Designing a minibinder for the 14 kDa phosphohistidine phosphatase

The target is the 14 kDa phosphohistidine phosphatase from ray-finned fishes (Actinopterygii).

Target sequence: MCTQTKAAALMANIPQADIDPSGVFKYVLIRVHSREEGDDSEVDIVRGYGWAEYHADIYEKVAEQLERDGHLDCQCIGGGRIKHDPQAKKIHVYGYSMGFGRANHAVTTEKLKVRYPDYEVTWDNEGY

Starting binder sequence: QELSDEEITEEFLRFLRQFLEYVREGRKEELLELGEQIMEFFDRPIRGERRRRFYRLFRDEFDFMERALDRIAEQ

In silico complex, binder last:
Amino acid sequence: MCTQTKAAALMANIPQADIDPSGVFKYVLIRVHSREEGDDSEVDIVRGYGWAEYHADIYEKVAEQLERDGHLDCQCIGGGRIKHDPQAKKIHVYGYSMGFGRANHAVTTEKLKVRYPDYEVTWDNEGY
Amino acid sequence: QELSDEEITEEFLRFLRQFLEYVREGRKEELLELGEQIMEFFDRPIRGERRRRFYRLFRDEFDFMERALDRIAEQ
Repeated sequence: MCTQTKAAALMANIPQADIDPSGVFKYVLIRVHSREEGDDSEVDIVRGYGWAEYHADIYEKVAEQLERDGHLDCQCIGGGRIKHDPQAKKIHVYGYSMGFGRANHAVTTEKLKVRYPDYEVTWDNEGY
Repeated sequence: QELSDEEITEEFLRFLRQFLEYVREGRKEELLELGEQIMEFFDRPIRGERRRRFYRLFRDEFDFMERALDRIAEQ
């Protein structure tokens, strides 16, 4: 029998990028870890939503959902903003989170290129 | 040499006082620059769990600064 951990199975079903379909909104990069002994599985995921007043609103909602089953642990590894222009098929990743720091926008961009393969996805370390 | 928790707190409070002064004076460009300086202060001398602990301790102050910067960005 394959002995994939419960954490690894759960991580396989987590979308690596989920963002609003349009607009300018806050985003966070979240590192998801296995809590299971001997399991070093981890994945970084992108979450960005216009409903959020603070970067922490996104992180806390997503982390609560992922940690609920007791197999996963989350940490926020930075944030910023995303401009999503679906008519132009362009996404730009920039800025920072005051409390969580600047995410590695190159990592975010790679994940967004996979999700939106026909888009121009760019980033920089400028702005708010 | 690493800064102590007391030294980090003193520097953060110095930044916060300057941030509040710029808010009172309506100095928006200086606020954007100072916000980035404060964010970078935590990226360089404070990493990992120390940084997360500091964020939790000063959550209200970080939320205040985020809200102030958001207002500028929404102009």

Every structure and outcome here is computed, and nothing has been measured in a lab.

The first design is E66M/D70K. Binder Glu66 forms a salt bridge with target Lys26, lies against Tyr54 and hydrogen-bonds to His55 and Tyr128. Binder Asp70 pairs with target Lys26 and Arg81 and hydrogen-bonds to Tyr128. Is the binder predicted to attach better than before?

Result: No, far less well, and no reliable complex emerges. Two acids facing a positive patch are gone, and the new lysine probably adds repulsion.

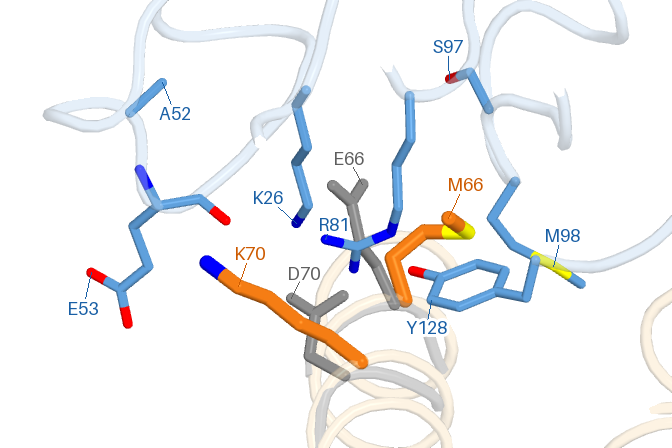
E66M/D70K overlaid on the earlier pose near target Lys26, Arg81 and Tyr128, with old side chains gray, new ones orange and target residues blue. Here and below, any dashes link polar atoms that lie close in one sampled model; the discussion ignores those that don't recur across predictions.

E66F/D70L puts hydrophobic side chains in place of the same two acids beside target Lys26 and Arg81. What is the outlook for complex formation?

Result: It is predicted to be strongly disfavoured, again without a trustworthy pose. No positive charge is added this time, which suggests that losing the acids' polar contacts is damaging enough.

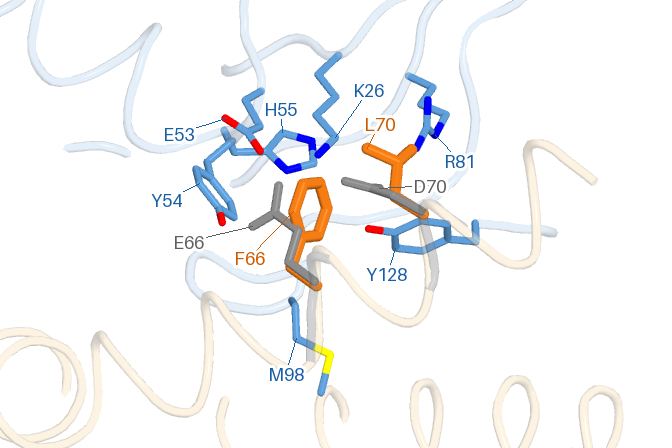
E66F/D70L overlaid on the earlier pose near target Lys26, His55 and Arg81.

Next is R51Q/Y55T. Binder Arg51 rests on target Phe100 and hydrogen-bonds to its backbone, while binder Tyr55 covers target Gly99 and Phe100. Is predicted binding impaired?

Result: Yes, impaired. Gln51 bonds to the backbone of target Gly99 instead, but Thr55 only grazes the loop. The smaller side chains probably cover it too thinly, despite a new salt bridge from binder Arg59 to target Asp57.

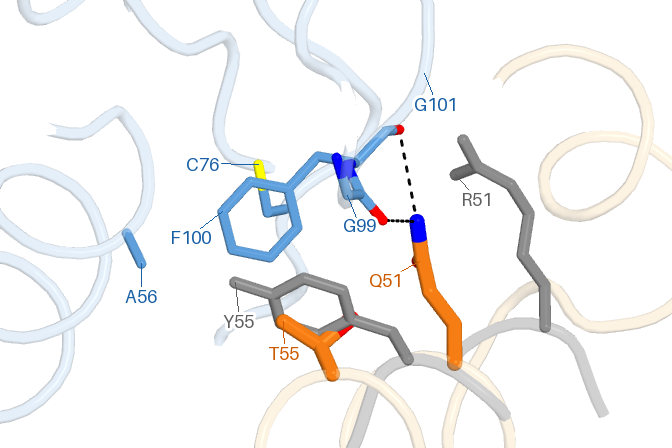
R51Q/Y55T beside target Gly99 and Phe100.

Consider E36M/Y55L/F62I/E66D. Binder Glu36 touches target Tyr96 and pairs with Arg102. Binder Tyr55 and Phe62 line the target's Met98 to Phe100 loop, and binder Glu66 reaches target Lys26 and His55. Do these mutations strengthen, weaken or preserve binding?

Result: They weaken it greatly, by this estimate. Met36 loses the salt bridge, and Leu55 and Ile62 each touch less of the loop. Asp66 still pairs with target Lys26 but no longer bonds to His55. Reach may matter as well as charge there, though no single mutation can be blamed.

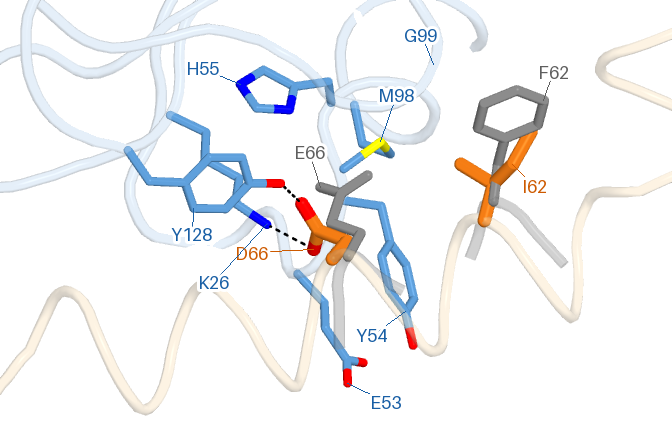
E66D and F62I near target Lys26, His55 and Met98.

In R51L/L69V, the binder residues replaced are Arg51, bonded to the backbone of target Phe100, and Leu69, which leans on target Tyr128. If built, would this design be expected to beat the running best?

Result: Probably not; it is predicted to fall far short. Leu51 stays against target Phe100 without the hydrogen bond, and Val69 touches Met98 and Tyr128. Binder Phe62 leaves target Met98, and binder Glu66 loses its backbone bond to Tyr128. The helix may sit differently, but these contacts do not explain so large a drop.

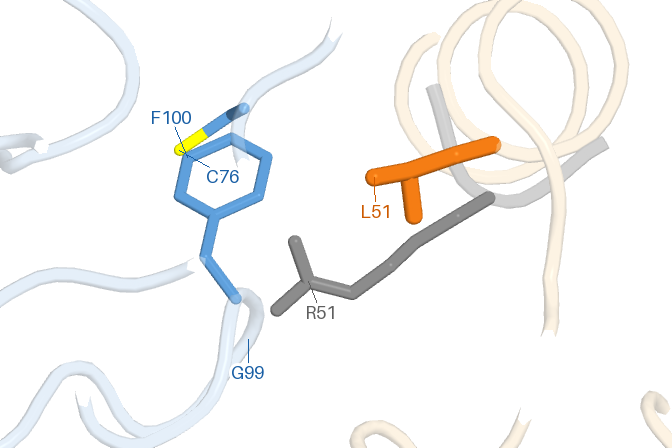
R51L near target Gly99 and Phe100, with the earlier binder overlaid on the new pose.

Now take I38K/R51Q/R59M/L69Y. Binder Ile38 touches target Met98, binder Arg51 and Leu69 meet target Phe100 and Tyr128 respectively, and binder Arg59 pairs with target Glu60. Does this bring about stronger binding?

Result: No, predicted binding weakens sharply, leaving no dependable pose. A charge beside the greasy target Met98 and the removal of a salt bridge are both plausible causes.

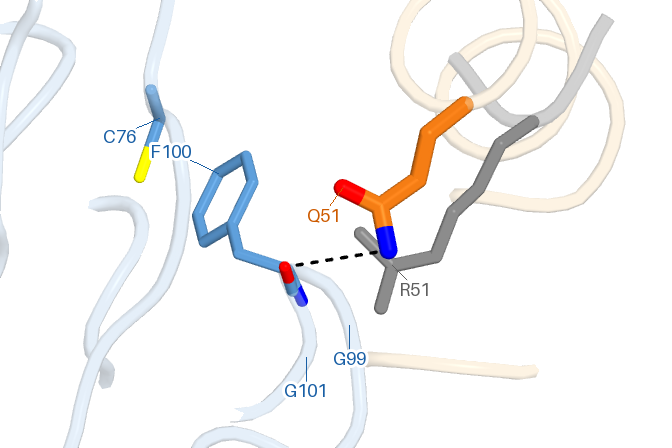
R51Q near target Gly99 and Phe100.

E40T/R67Y alters binder Glu40, which just brushes target Arg102, and binder Arg67, which just brushes target Tyr54. Would you say the binder now attaches better?

Result: No, about as before in the prediction. Thr40 makes no lasting contact, and Tyr67 only skims target Glu53 and Tyr54. Binder Arg51 also loses its bond to the backbone of target Phe100, hinting that this bond is dispensable.

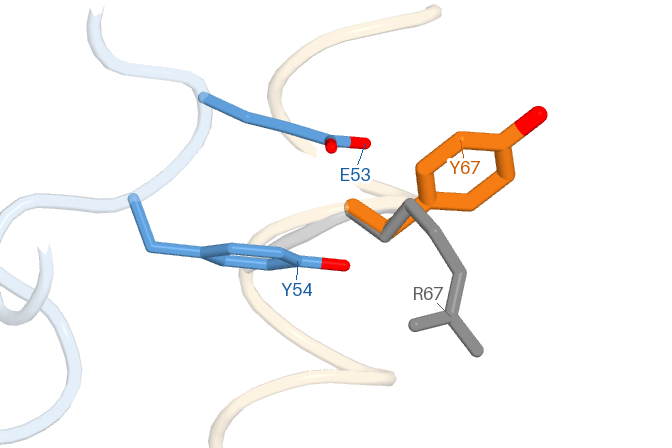
R67Y beside target Glu53 and Tyr54.

In G35L/F62Y/M65F/E66K, binder Gly35 starts out at the edge of target Tyr96 and Met98. Binder Phe62 and Met65 flank Met98, and binder Glu66 pairs with target Lys26. How should complex formation respond?

Result: It is predicted to be heavily disfavoured, and the binder finds no convincing position. Lys66 would face a like charge, and the larger side chains may crowd target Met98.

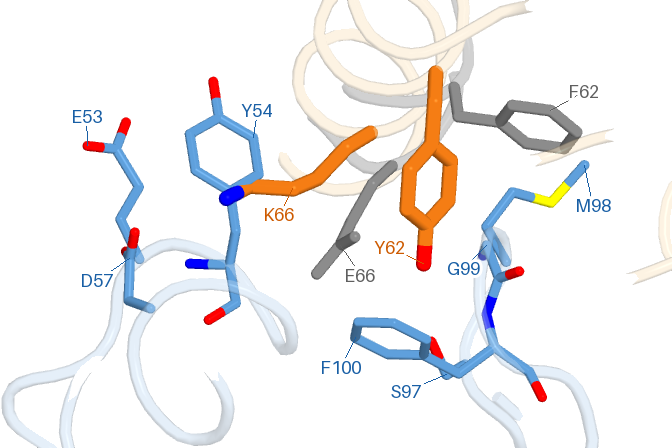
E66K and F62Y overlaid on the earlier pose near target Tyr54, Met98 and Gly99.

Next comes L32I/Y55R/R59A/L69Y. Binder Leu32 grazes target Tyr96 and Tyr128, and binder Tyr55 covers target Gly99 and Phe100. Binder Arg59 pairs with target Glu60, and binder Leu69 meets target Tyr128. Does predicted binding suffer?

Result: Yes, severely. Arg55 bonds to the backbone of target Gly99 and Tyr69 to target Tyr96, but Ile32 and Ala59 make no stable contact. Binder Ile38 and Phe62 both leave target Met98. The new hydrogen bonds apparently cannot repay the lost packing and salt bridge.

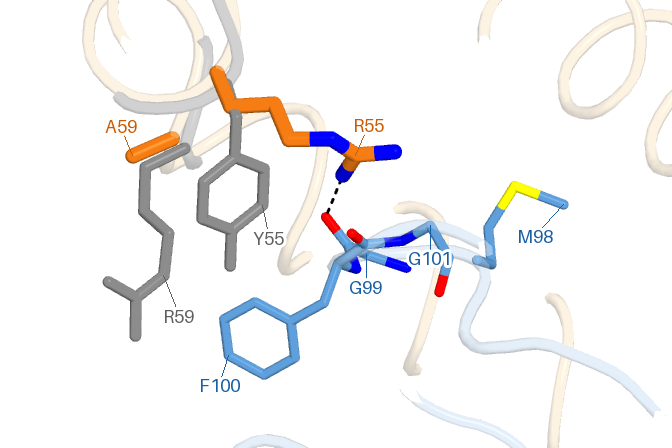
Y55R and R59A near target Gly99 and Phe100, with the earlier binder overlaid on the new pose.

Turn to M39L/E40R/Y55F/R59N. Binder Met39 lies against target Tyr96, Gly101 and Arg102, with binder Glu40 near that arginine. Binder Tyr55 covers the Phe100 loop, and binder Arg59 pairs with target Glu60. What is your best estimate: stronger, weaker or preserved binding?

Result: Much weaker, by this estimate. Leu39 keeps the methionine's partners, but Phe55 loses target Phe100, and Arg40 and Asn59 hold on to nothing. The charge changes are likely suspects, since the Glu60 salt bridge goes and a positive side chain arrives near target Arg102.

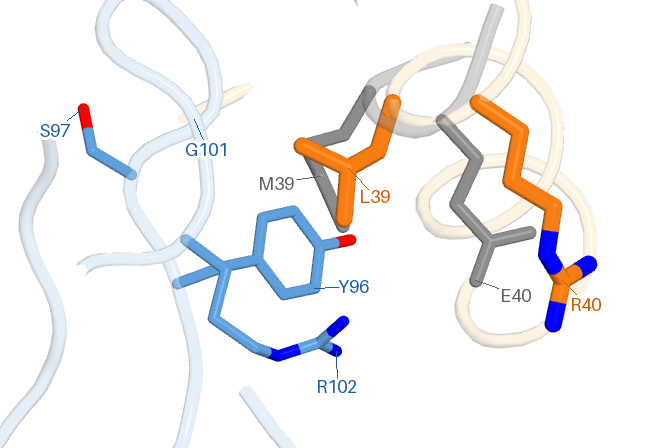
M39L and E40R near target Tyr96, Gly101 and Arg102.

G35F/I38L changes binder Gly35, on the fringe of target Tyr96 and Met98, and binder Ile38, which touches Met98. Assuming it were built, would it outdo the running best?

Result: Probably not; it is predicted to trail badly, with no credible complex. A phenyl ring may not fit where glycine sat, although Leu38 could share the blame.

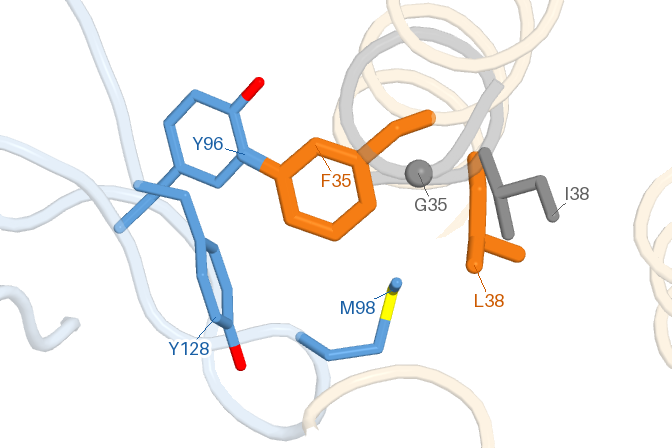
G35F/I38L near target Tyr96, Met98 and Tyr128.

Then there is G35S/R52F/M65Q/E66P. Binder Gly35 and Met65 border target Met98, binder Arg52 touches target Gln75, and binder Glu66 holds target Lys26 and His55. Does stronger binding result?

Result: No, modelled binding weakens drastically, and the pose is unreliable. Proline removes the acid and tends to break helices, while glutamine is probably a poorer neighbour for target Met98.

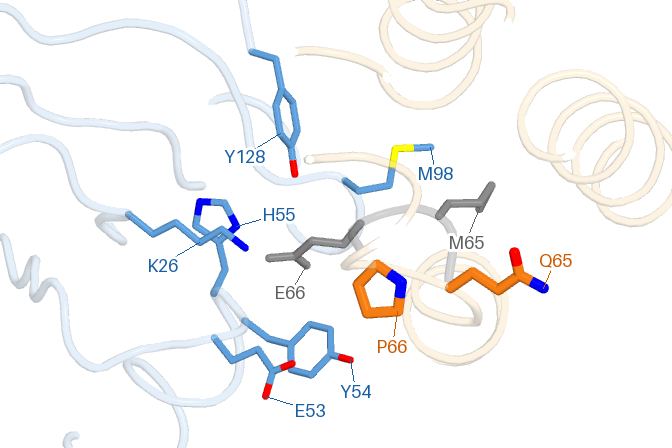
E66P and M65Q overlaid on the earlier pose near target Lys26, His55 and Met98.

G35V/R52H replaces binder Gly35, which skims target Tyr96 and Met98, and binder Arg52, which lies along target Gln75. Is attachment predicted to improve?

Result: No, it stays about the same. Val35 settles against target Tyr96 and Met98, so a modest side chain can fit here. His52 touches target Tyr59, Gln75 and Phe100 and bonds to the backbone of Cys76. Binder Glu36, however, loses target Tyr96, and binder Met39 loses target Arg102, so gains and losses may cancel.

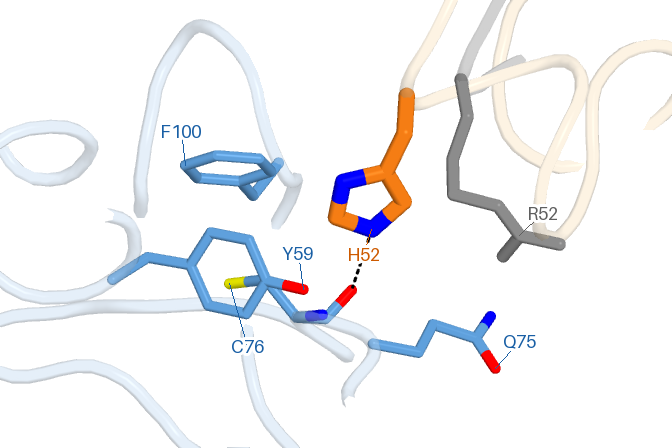
R52H among target Tyr59, Gln75, Cys76 and Phe100.

G35K/M39Q changes binder Gly35, near target Tyr96 and Met98, and binder Met39, against target Tyr96, Gly101 and Arg102. What do you predict for complex formation?

Result: It is predicted to be strongly disfavoured, with no well-defined pose. A long charged side chain and a polar one probably suit the surface around target Tyr96 and Met98 poorly.

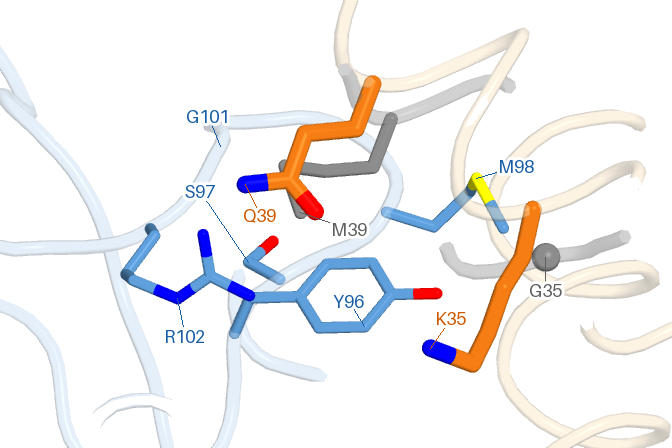
M39Q and G35K near target Tyr96, Met98 and Arg102.

In E11Q/R52Y, binder Glu11 has no lasting contact with the target, and binder Arg52 touches target Gln75. Is predicted binding impaired?

Result: Not at all; it is enhanced, and this design becomes the running best. Tyr52 nestles against target Tyr59 and Phe100 and hydrogen-bonds to Glu60. Its ring and hydroxyl seem to suit this mix of aromatic and acidic neighbours, even though binder Tyr55 gives up target Phe100 and touches Ala56. Gln11 stays away from the target, so R52Y is the likelier cause, but it is not tested alone.

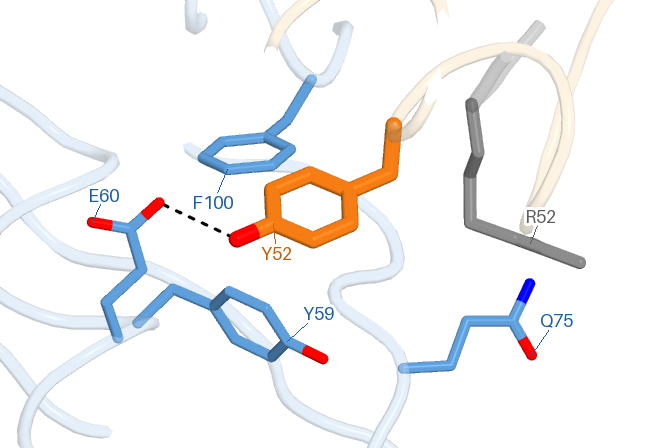
R52Y among target Tyr59, Glu60, Gln75 and Phe100.

On top of E11Q/R52Y comes D43T/R51L/F62I/D63E. Binder Asp43 grazes target Gly101, and binder Arg51 now bonds to the backbone of target Gly99 while resting on Phe100. Binder Phe62 touches target Met98 and Gly99, and binder Asp63 touches target Tyr54. Is binding strengthened, weakened or preserved?

Result: Strengthened, by this estimate, making this the running best. Thr43 lies against target Phe100 and Gly101, Leu51 against Phe100, Ile62 against Met98 and Glu63 against Tyr54. Binder Met39 and Phe42 reach target Met98 as binder Ile38 leaves it, and binder Glu40 pairs with target Arg102. Uncharged side chains may enclose the loop better. R51L and F62I each appeared in a much poorer design, so their effect may depend on the accompanying mutations.

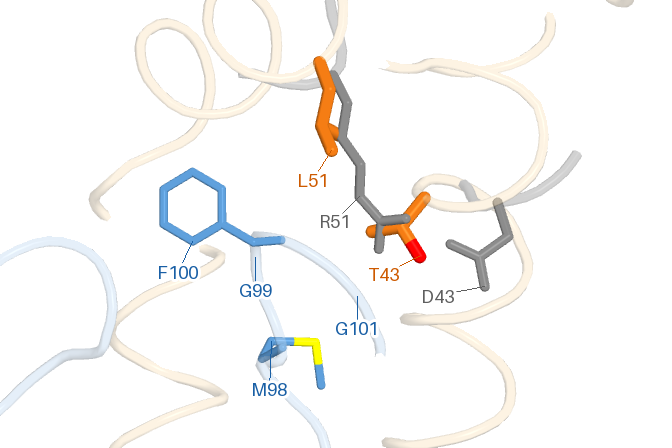
R51L and D43T beside the target loop from Met98 to Gly101.

E66K/A73G is made on this new background. Binder Glu66 still engages target Lys26, Tyr54, His55 and Tyr128, and binder Ala73 touches Tyr128. If built, would it beat the running best?

Result: Probably not; predicted binding falls far short, with no reliable pose. Lys66 likely repels target Lys26, and glycine may loosen the helix while giving up the contact with Tyr128.

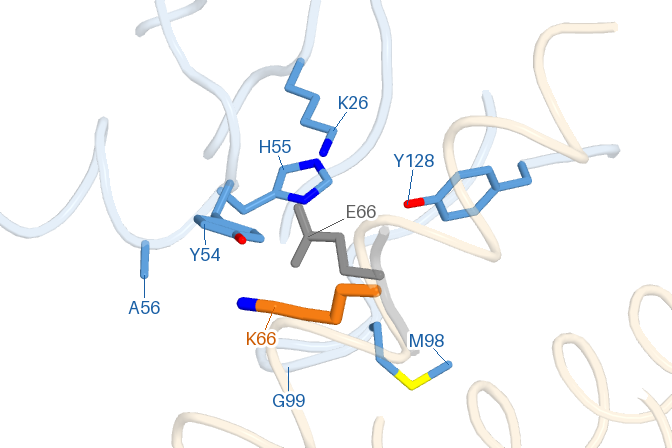
E66K overlaid on the earlier pose near target Lys26, Tyr54, His55 and Tyr128.

The best design overall carries E11Q/D43T/R51L/R52Y/F62I/D63E. Its modelled interface is confident, and it is predicted to bind better than the start.

Final binder sequence: QELSDEEITEQFLRFLRQFLEYVREGRKEELLELGEQIMEFFTRPIRGERLYRFYRLFRDEIEFMERALDRIAEQ

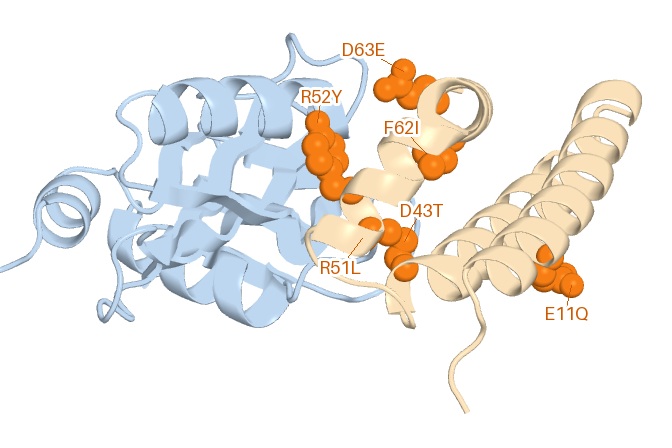
The final complex, with the target pale blue, the binder pale orange and side chains that differ from the start as orange spheres.

So what does this target want? The predictions favour acids at binder positions 66 and 70, facing the target patch of Lys26, His55, Arg81 and Tyr128. Every design that replaces Glu66, even with aspartate, fares far worse, though always alongside other mutations.

They also favour a largely hydrophobic cradle for the target's Met98 to Gly101 loop, formed by binder Met39, Phe42, Thr43, Leu51, Tyr55, Ile62 and Met65, with binder Leu69 and Ala73 against target Tyr128. Tyrosine at binder position 52 suits target Tyr59, Glu60 and Phe100. The best design also has salt bridges from binder Arg59 to target Glu60 and from binder Glu36 and Glu40 to target Arg102.

The predictions argue against positive or hydrophobic replacements for Glu66 and Asp70, charged or polar newcomers beside target Met98, side chains larger than valine at binder position 35, and giving up binder Tyr55 or Arg59. Because each design combines mutations, these preferences are inferences about individual positions.